Designing a minibinder against an Aeromonas phage tail tube domain

The target is an Aeromonas protein annotated as containing a lambda phage tail tube protein N-terminal domain. The sequence used here may be one domain of it.

Target sequence: MTIEGTKPVKGAGTQLYMAAEVGEAKPNPATEGTVIRLADIKELTPPEMTAEEVEESYLDSDNPEWKEKEAGQIDPGQLSLTLAWKPADTTQRLLCNQLGQERRWFFIKYPNGAWDGFYGFVSSVGKSVQAKETITRSVKISLSGRQSPAESDWNPNA

The binder is a helical miniprotein of 64 residues.

Starting sequence: DPQEALLREVAEDKLRQAGRSRREVEREVERLAREFRRQAREEGPRAENTIVLRILIRLIASLQ

Predicted structure:
């Protein structure tokens, strides 16, 4: 299977997976019994990774009217998703059951076959109830430590 | 135990969806529950959420 990476791609068909085991050991999601696919995702927001800006000031700056800045720590951010709430859906229950548990791997598979992997933990579980709207479940996954800011060339079929 | 209850409910649902007979479902759910209790004794109660997921993912893979 070849990753199609030279054309724009629509978001429909994007999939999210959760690893069975906790810990830093990255599973291969192509291996049976290592991950579970999370269904009925209405919206998925991959993380926005941000470097802190650290202001530097020197008494003998050549251009004192302009601030000097250096990059600080990188915050890996969080992954957010919204699900159509289906109380009988076992994968939604399993995901919510991981609230506050140890860090584990999550994977996004894009429709063109590209993959992202993220290491984090389920940090937030909620619902949205409005009289004339479908009830949704919201989940946030806080990421921990070093992550890749760009999609990996990782391909489970390679 | 709420984690064992979740395991039983999900396993029963998955086995029925796979077309297993009522007797087979009952037998398999009990086997998985015993396995859950065994692993929980060895790994401790803090591991129960992970044990549930481990057992169910393996069950789901075996049904494909």
């Amino acid at each position: 299977m070849t990753i199609e990476g030279t054309k724009p791609v629509k978001g429909a068909g994007t999939q999210l997976y959760m690893a069975a085991e906790v810990g830093e050991a990255k599973p291969n999601p192509a291996t049976e019994g290592t991950v579970i696919r999370l269904a009925d995702i209405k919206e998925l927001t991959p993380p926005e990774m941000t470097a802190e800006e650290v202001e530097e000031s020197y008494l003998d700056s050549d251009n004192p009217e302009w601030k000097e800045k250096e990059a600080g720590q990188i915050d890996p951010g969080q992954l957010s998703l919204t699900l159509a709430w289906k109380p009988a859906d076992t994968t939604q229950r399993l995901l919510c059951n991981q609230l506050g548990q140890e860090r584990r791997w999550f994977f996004i598979k894009y429709p063109n076959g590209a993959w992202d992997g993220f290491y984090g933990f389920v940090s937030s579980v909620g619902k949205s109830v409005q009289a004339k709207e479908t009830i949704t479940r919201s989940v946030k996954i806080s990421l921990s430590g070093r992550q890749s800011p760009a999609e990996s060339d990782w391909n489970p079929n390679a | 135990d709420p984690q064992e209850a979740l395991l039983r409910e999900v396993a029963e649902d998955k086995l029925r969806q796979a077309g297993r007979s009522r007797r087979e479902v009952e037998r398999e759910v009990e086997r998985l529950a015993r396995e859950f209790r065994r692993q929980a004794r060895e790994e401790g109660p803090r591991a129960e959420n992970t044990i549930v997921l481990r057992i169910l993912i393996r069950l789901i893979a075996s049904l494909q």

On one side of the target's site lies a helix bearing Thr90, Arg93, Leu94, Asn97 and Gln98. The rest comes from strand residues, including Met18, Ile36 and Arg104, and loop residues, including Ala20, Glu21 and Gly33. The starting binder meets this surface with its first and third helices.

No affinity measurements support what follows: the structures and outcomes are all computed predictions. Each candidate carries one mutation and is compared with the running best, which is initially the starting design.

Candidate 1. For Asp13→Glu, in binder helix 1, the predicted outcome is essentially unchanged affinity. Aspartate only grazes target Thr90, and the longer glutamate brushes target Ala88 as well. Elsewhere, binder Ala61 loses its packing against target Glu32. The extra reach yields no firm interaction, and the mutation is not kept.

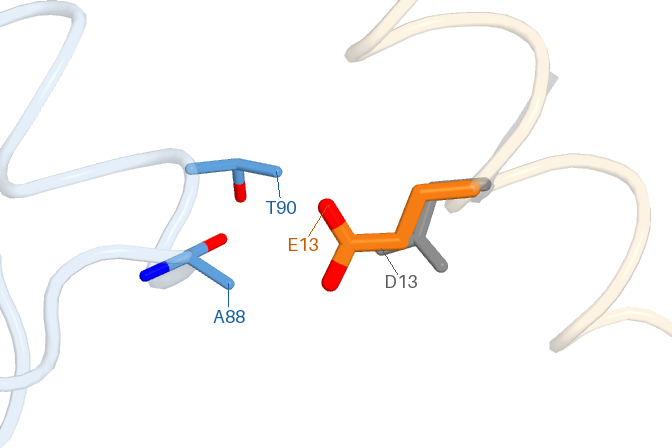
Asp13→Glu near target Ala88 and Thr90, with the old side chain in gray, the new one in orange and target residues in blue. These views use one predicted model apiece and draw its polar contacts as dashes; some don't hold up in repeat predictions, and the text doesn't count them.

Candidate 2. The Leu6→Tyr substitution in helix 1 is predicted to reduce affinity. Leucine rests against Arg93, Leu94 and Asn97 of the target helix, whereas the tyrosine variant cannot be placed reliably. A large, rigid ring may fit poorly here, though there are no dependable new contacts to confirm this. Leucine stays.

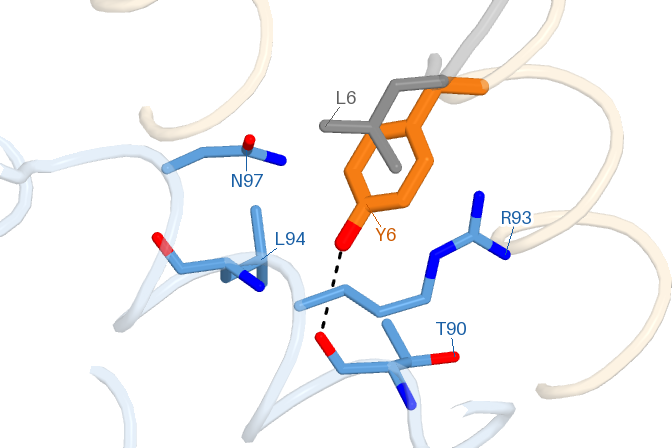
Leu6→Tyr with target Thr90, Arg93, Leu94 and Asn97.

Candidate 3. The Arg54→Glu variant, altered in helix 3, is predicted to perform worse than the running best. Arginine forms a salt bridge with target Glu21, and with glutamate the bound arrangement becomes uncertain. Reversing the charge probably turns an attraction into a repulsion, and arginine is retained.

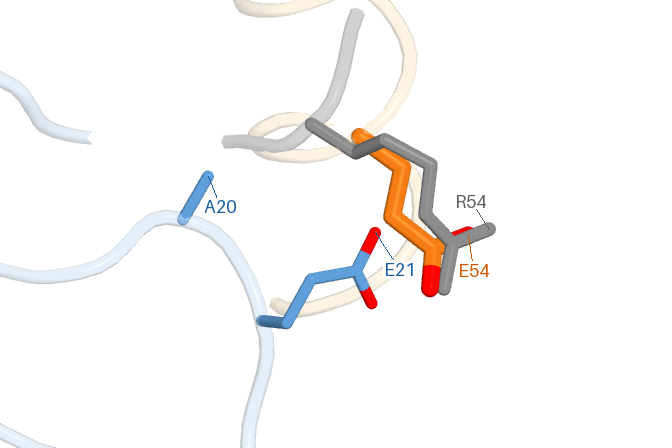
Arg54→Glu beside target Ala20 and Glu21.

Candidate 4. What Gln39→Ala does to modelled binding is leave it much as it is. Neither side chain at this helix 2 position holds a lasting contact with the target. Elsewhere, binder Asp13 settles against target Thr90 while binder Ala61 leaves target Glu32. The starting design remains the running best.

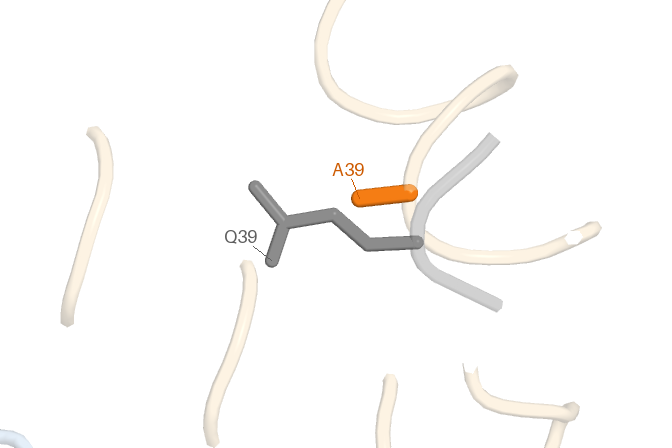
Gln39→Ala, with no target residue near enough to draw.

Candidate 5. The binder with Asn49→Ser, in helix 3, is expected to bind about as avidly as the running best. Asparagine hydrogen-bonds to the backbone of target Asn97 and lies against target Gln101. Serine both touches and hydrogen-bonds to Gln101, and binder Asp13 gains packing on target Thr90. One polar contact seems to replace another, and the mutation is set aside.

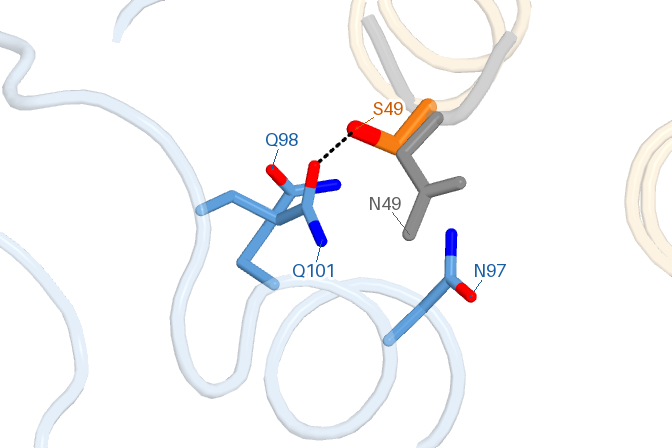
Asn49→Ser with target Asn97, Gln98 and Gln101.

Candidate 6. Should Leu6→Met be made, recognition of the target is predicted to continue largely unaltered. Methionine keeps leucine's contacts with target Arg93 and Asn97 but not Leu94. Binder Lys14 gains packing on target Thr90, and binder Ala61 loses target Glu32. A flexible nonpolar chain appears tolerable here, but leucine stays.

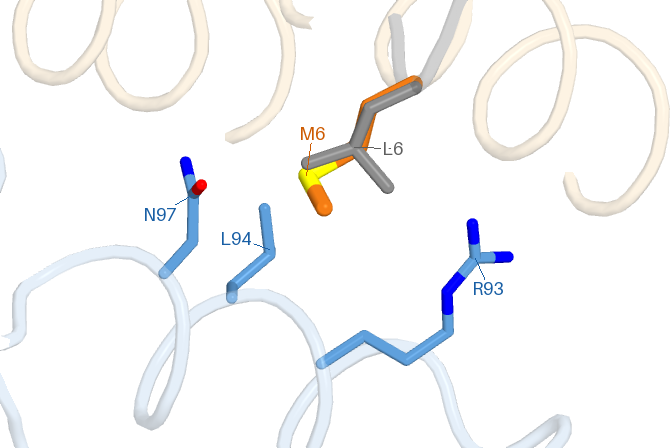
Leu6→Met next to target Arg93, Leu94 and Asn97.

Candidate 7. For Lys14→His, in helix 1, the computed outcome is no real change in affinity. Lysine skims target Thr90, whereas the histidine ring packs against it. Closer contact at this spot apparently adds little, and the mutation is not carried forward.

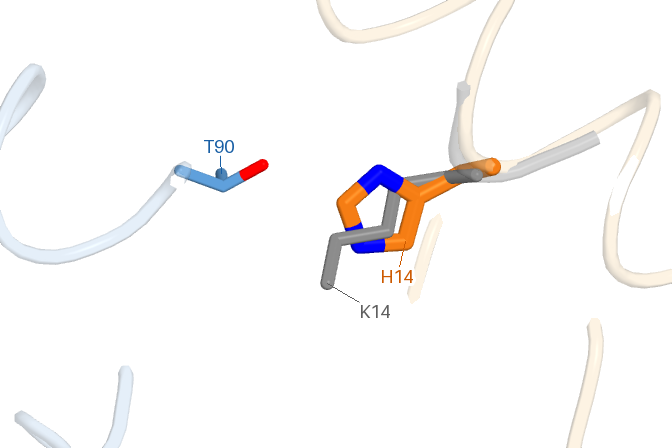
Lys14→His beside target Thr90.

Candidate 8. The Leu32→Ala substitution in binder helix 2 enhances predicted affinity. Neither residue engages the target steadily, and the only contact change is that binder Ala61 parts from target Glu32. The contacts therefore do not explain the gain, although a smaller side chain might alter how the binder's helices sit together. This candidate becomes the running best.

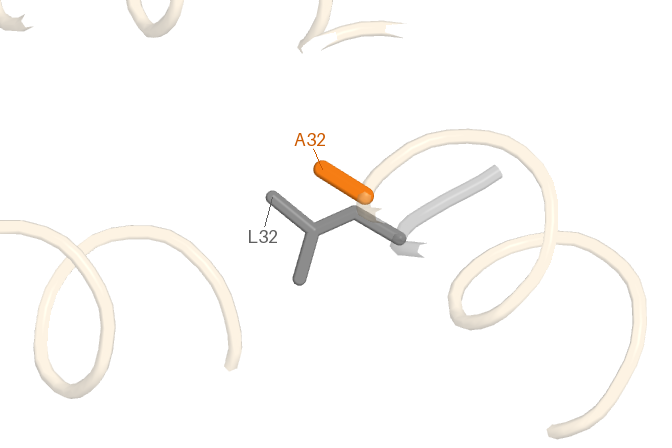
Leu32→Ala, with no target residue close enough to show.

Candidate 9. Made on the Ala32 background, the Asn49→Ser variant is predicted to fare worse than the running best. Here asparagine leans on target Gln101 and hydrogen-bonds to target Arg104, while serine offers only a hydrogen bond to Gln101. Serine may be too short to replace both interactions. The same mutation is neutral in candidate 5, so its cost seems to depend on context. Asparagine stays.

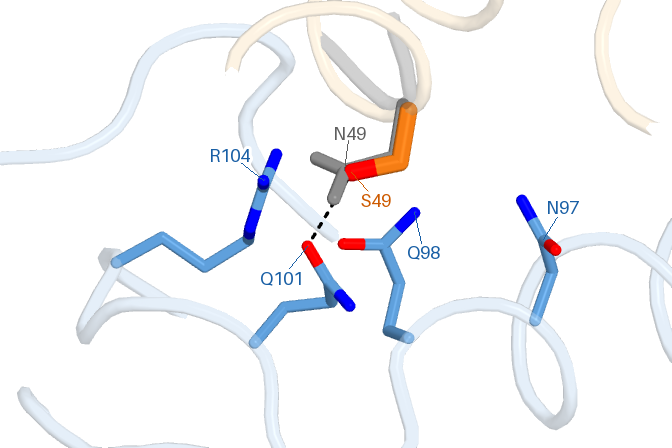
Asn49→Ser among target Asn97, Gln98, Gln101 and Arg104.

Candidate 10. The effect of Lys14→Leu is to leave predicted binding about where it is. Lysine now grazes target Thr91, and leucine finds no steady partner. Binder Leu6 and Val10 also lose their packing on target Leu94, and binder Asp13 loses its hydrogen bond to target Thr90. Why these losses cost so little is unclear. Lysine is retained.

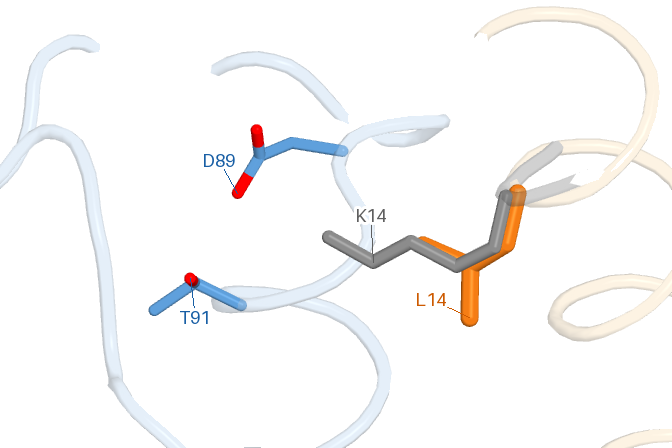
Lys14→Leu near target Asp89 and Thr91.

Candidate 11. The binder with Ile57→Ala, in helix 3, is expected to bind more avidly than the running best. Isoleucine spans target Ala20, Gly33, Val35 and Ile36, while alanine touches only Gly33 and Ile36. Binder Leu53 gains contact with target Ile36 as binder Ile60 loses it, and binder Ala61 returns to target Glu32. A lone methyl group plausibly lets the helix settle more comfortably against this loop and strand. Ala57 joins Ala32 in the running best.

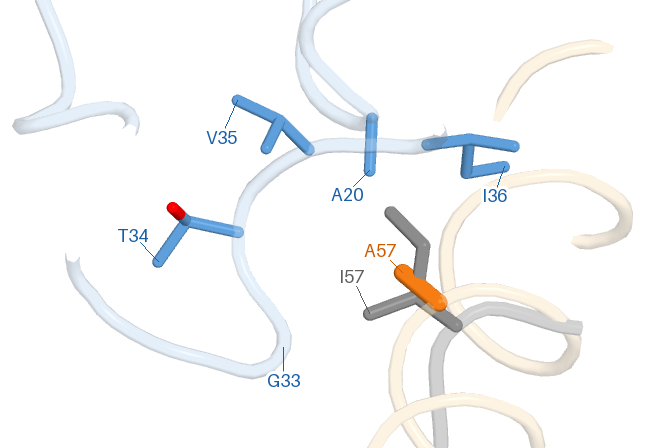
Ile57→Ala with target Ala20, Gly33, Thr34, Val35 and Ile36.

Candidate 12. If Val52→Thr is made in helix 3, modelled recognition stays about the same. Valine lightly touches target Leu94, and threonine, similar in shape but polar, makes no persistent contact. Binder Asn49 also loses its hydrogen bond to the backbone of target Asn97. Neither interaction appears decisive, and valine stays.

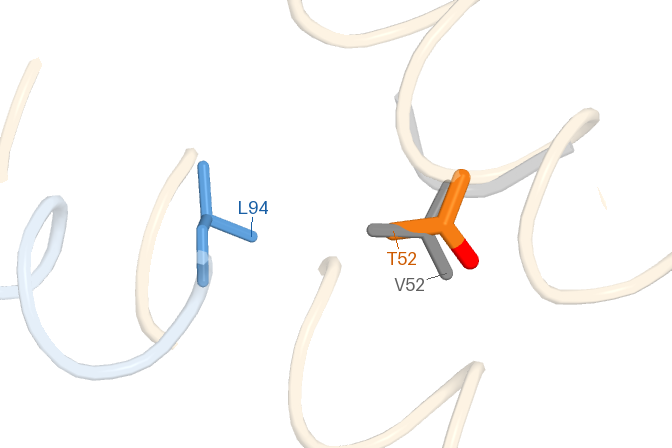
Val52→Thr beside target Leu94.

Candidate 13. For Asp13→Glu on the current background, the prediction is no appreciable change in affinity. Aspartate now sits against target Thr90 and hydrogen-bonds to its side chain and backbone, close to the like charge of target Asp89. Glutamate preserves all this and adds packing on Asp89. Either acid presumably brings a similar balance of bonding and repulsion, and aspartate remains.

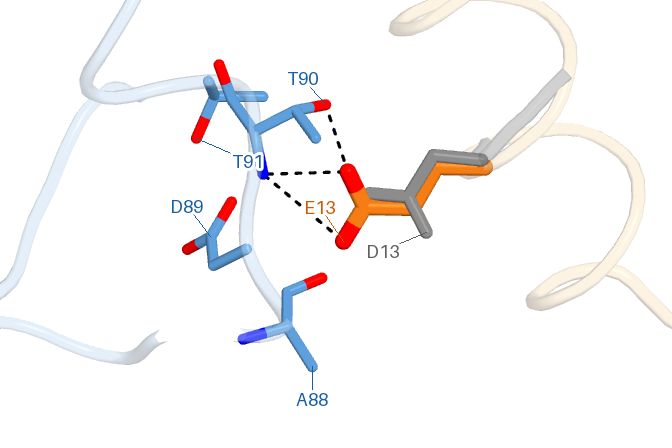
Asp13→Glu with target Ala88, Asp89, Thr90 and Thr91.

Candidate 14. The Leu6→Trp substitution lowers computed affinity. Tryptophan still meets target Arg93 and Leu94 but gives up Asn97. Its neighbours suffer too: binder Gln3 loses its hydrogen bond to target Asn97, and binder Glu9 and Val10 lose packing on target Thr90 and Leu94, respectively. Together with the tyrosine and methionine results, this suggests that bulky rings disturb the fit between the two helices. Leucine is kept.

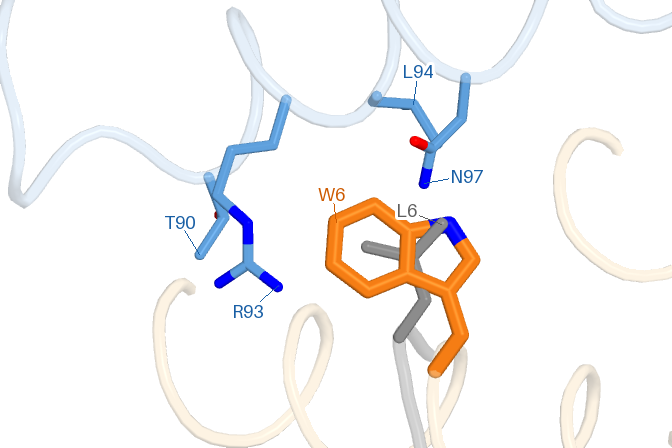
Leu6→Trp against target Thr90, Arg93, Leu94 and Asn97.

Candidate 15. The Glu9→Thr variant, altered in helix 1, is predicted to perform on par with the running best. Glutamate lies against target Thr90 and Arg93 and forms a salt bridge with the latter. Threonine keeps only the Thr90 contact. That salt bridge seems dispensable, perhaps because water competes well for both charges. The running best is unchanged.

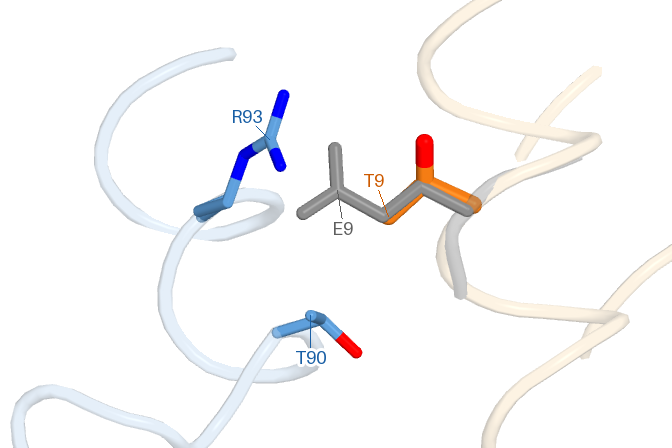
Glu9→Thr near target Thr90 and Arg93.

Candidate 16. What Leu53→Thr, in helix 3, does to predicted binding is strengthen it. Leucine nestles among target Met18, Ala20, Ile36 and Leu94. Threonine packs against target Ala20, Ile36 and Arg104, and hydrogen-bonds to Arg104 and the Ala20 backbone. Nearby, binder Thr50 trades packing on target Glu21 for a hydrogen bond to it, and now touches target Val22 and bonds to its backbone. Binder Asn49 loses hydrogen bonds to target Gln98 and the Asn97 backbone. The new polar network probably outweighs what is surrendered, and Thr53 enters the running best.

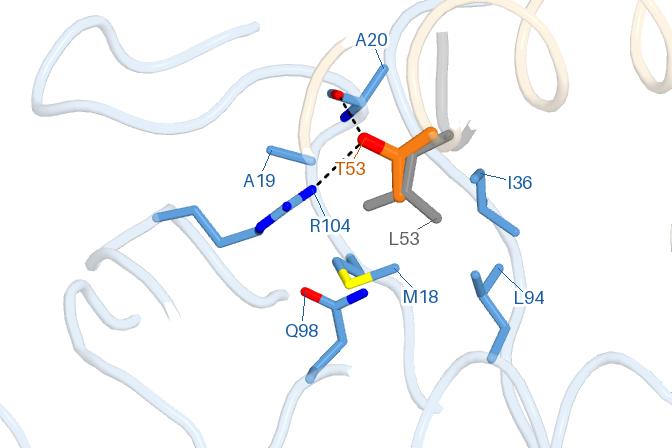
Leu53→Thr among target residues including Met18, Ala20, Ile36, Leu94 and Arg104.

Candidate 17. The binder with Ala57→Val is expected to bind far less avidly than the running best. Valine adds target Ala20, Thr34 and Val35 to alanine's contacts with Gly33 and Ile36. However, binder Thr50 loses its hydrogen bonds to target Glu21 and the Val22 backbone, reverting to packing on Glu21, while binder Asn49 regains its bond to the target Asn97 backbone. A branched side chain may prop the helix away from its best position, which also fits the isoleucine result. Alanine stays.

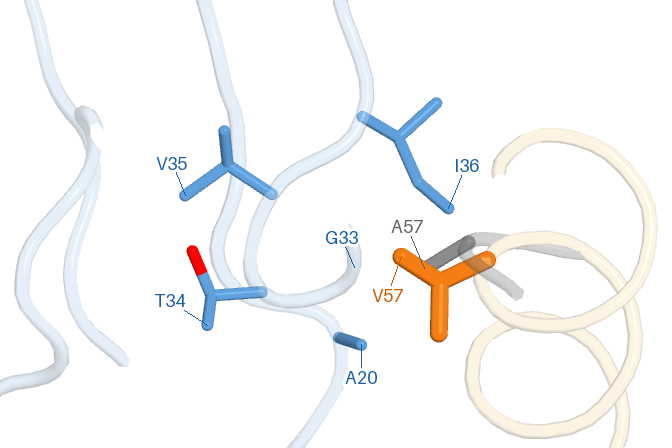
Ala57→Val with target Ala20, Gly33, Thr34, Val35 and Ile36.

Candidate 18. Should Val52→Leu be made, recognition is predicted to remain much the same. Leucine packs against target Leu94, which valine only brushes. Binder Asn49 gains a hydrogen bond to target Gln98, binder Arg54 makes a backbone-to-backbone hydrogen bond with target Ala20, and binder Ala57 touches that same residue. These additions bring no clear benefit, for reasons the contacts do not reveal, and valine is retained.

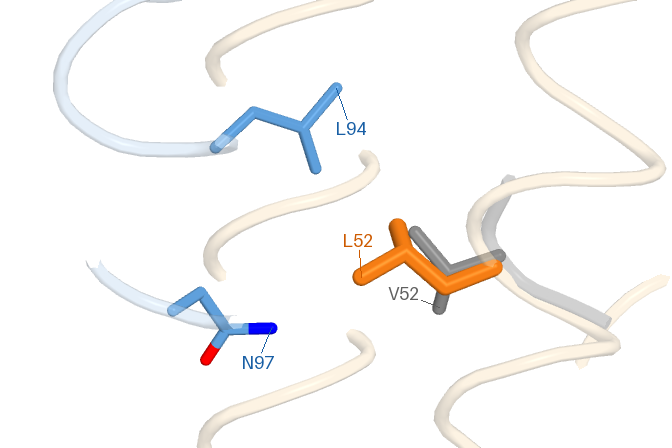
Val52→Leu beside target Leu94 and Asn97.

The best design overall is candidate 16, which carries Leu32→Ala, Ile57→Ala and Leu53→Thr. It is predicted to be far better than the starting design, and its interface is modelled with confidence.

Final sequence: DPQEALLREVAEDKLRQAGRSRREVEREVERAAREFRRQAREEGPRAENTIVTRILARLIASLQ

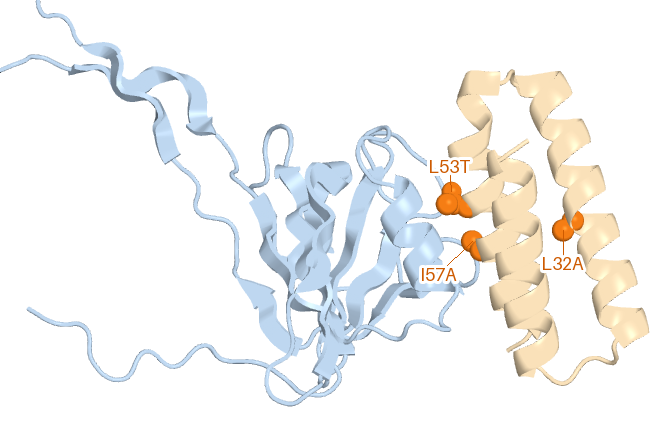
The final complex, with the target in pale blue, the binder in pale orange and the side chains that differ from the start as orange spheres.

The predictions favor a binder whose first helix lies along the target helix. Binder position 6 suits a medium-sized nonpolar side chain, leucine or methionine, facing target Arg93 and Asn97. Binder Gln3, Val10 and Asp13 add contacts around it, while positions 9, 13 and 14 tolerate the replacements tried, as does position 52 on helix 3.

On helix 3, the predictions favor close fit and hydrogen bonding. They prefer a small alanine at binder position 57, against target Gly33 and Ile36, and threonine at 53, bonding to target Ala20 and Arg104. Alongside these, binder Thr50 bonds to target Glu21 and Val22, binder Asn49 reaches target Arg104, and binder Leu56 covers target Leu94. Binder Arg54 supplies a positive charge opposite target Glu21. The changes to avoid, by these predictions, are bulky aromatic rings at 6, a negative charge at 54, serine at 49 once Ala32 is present and, above all, branched side chains at 57.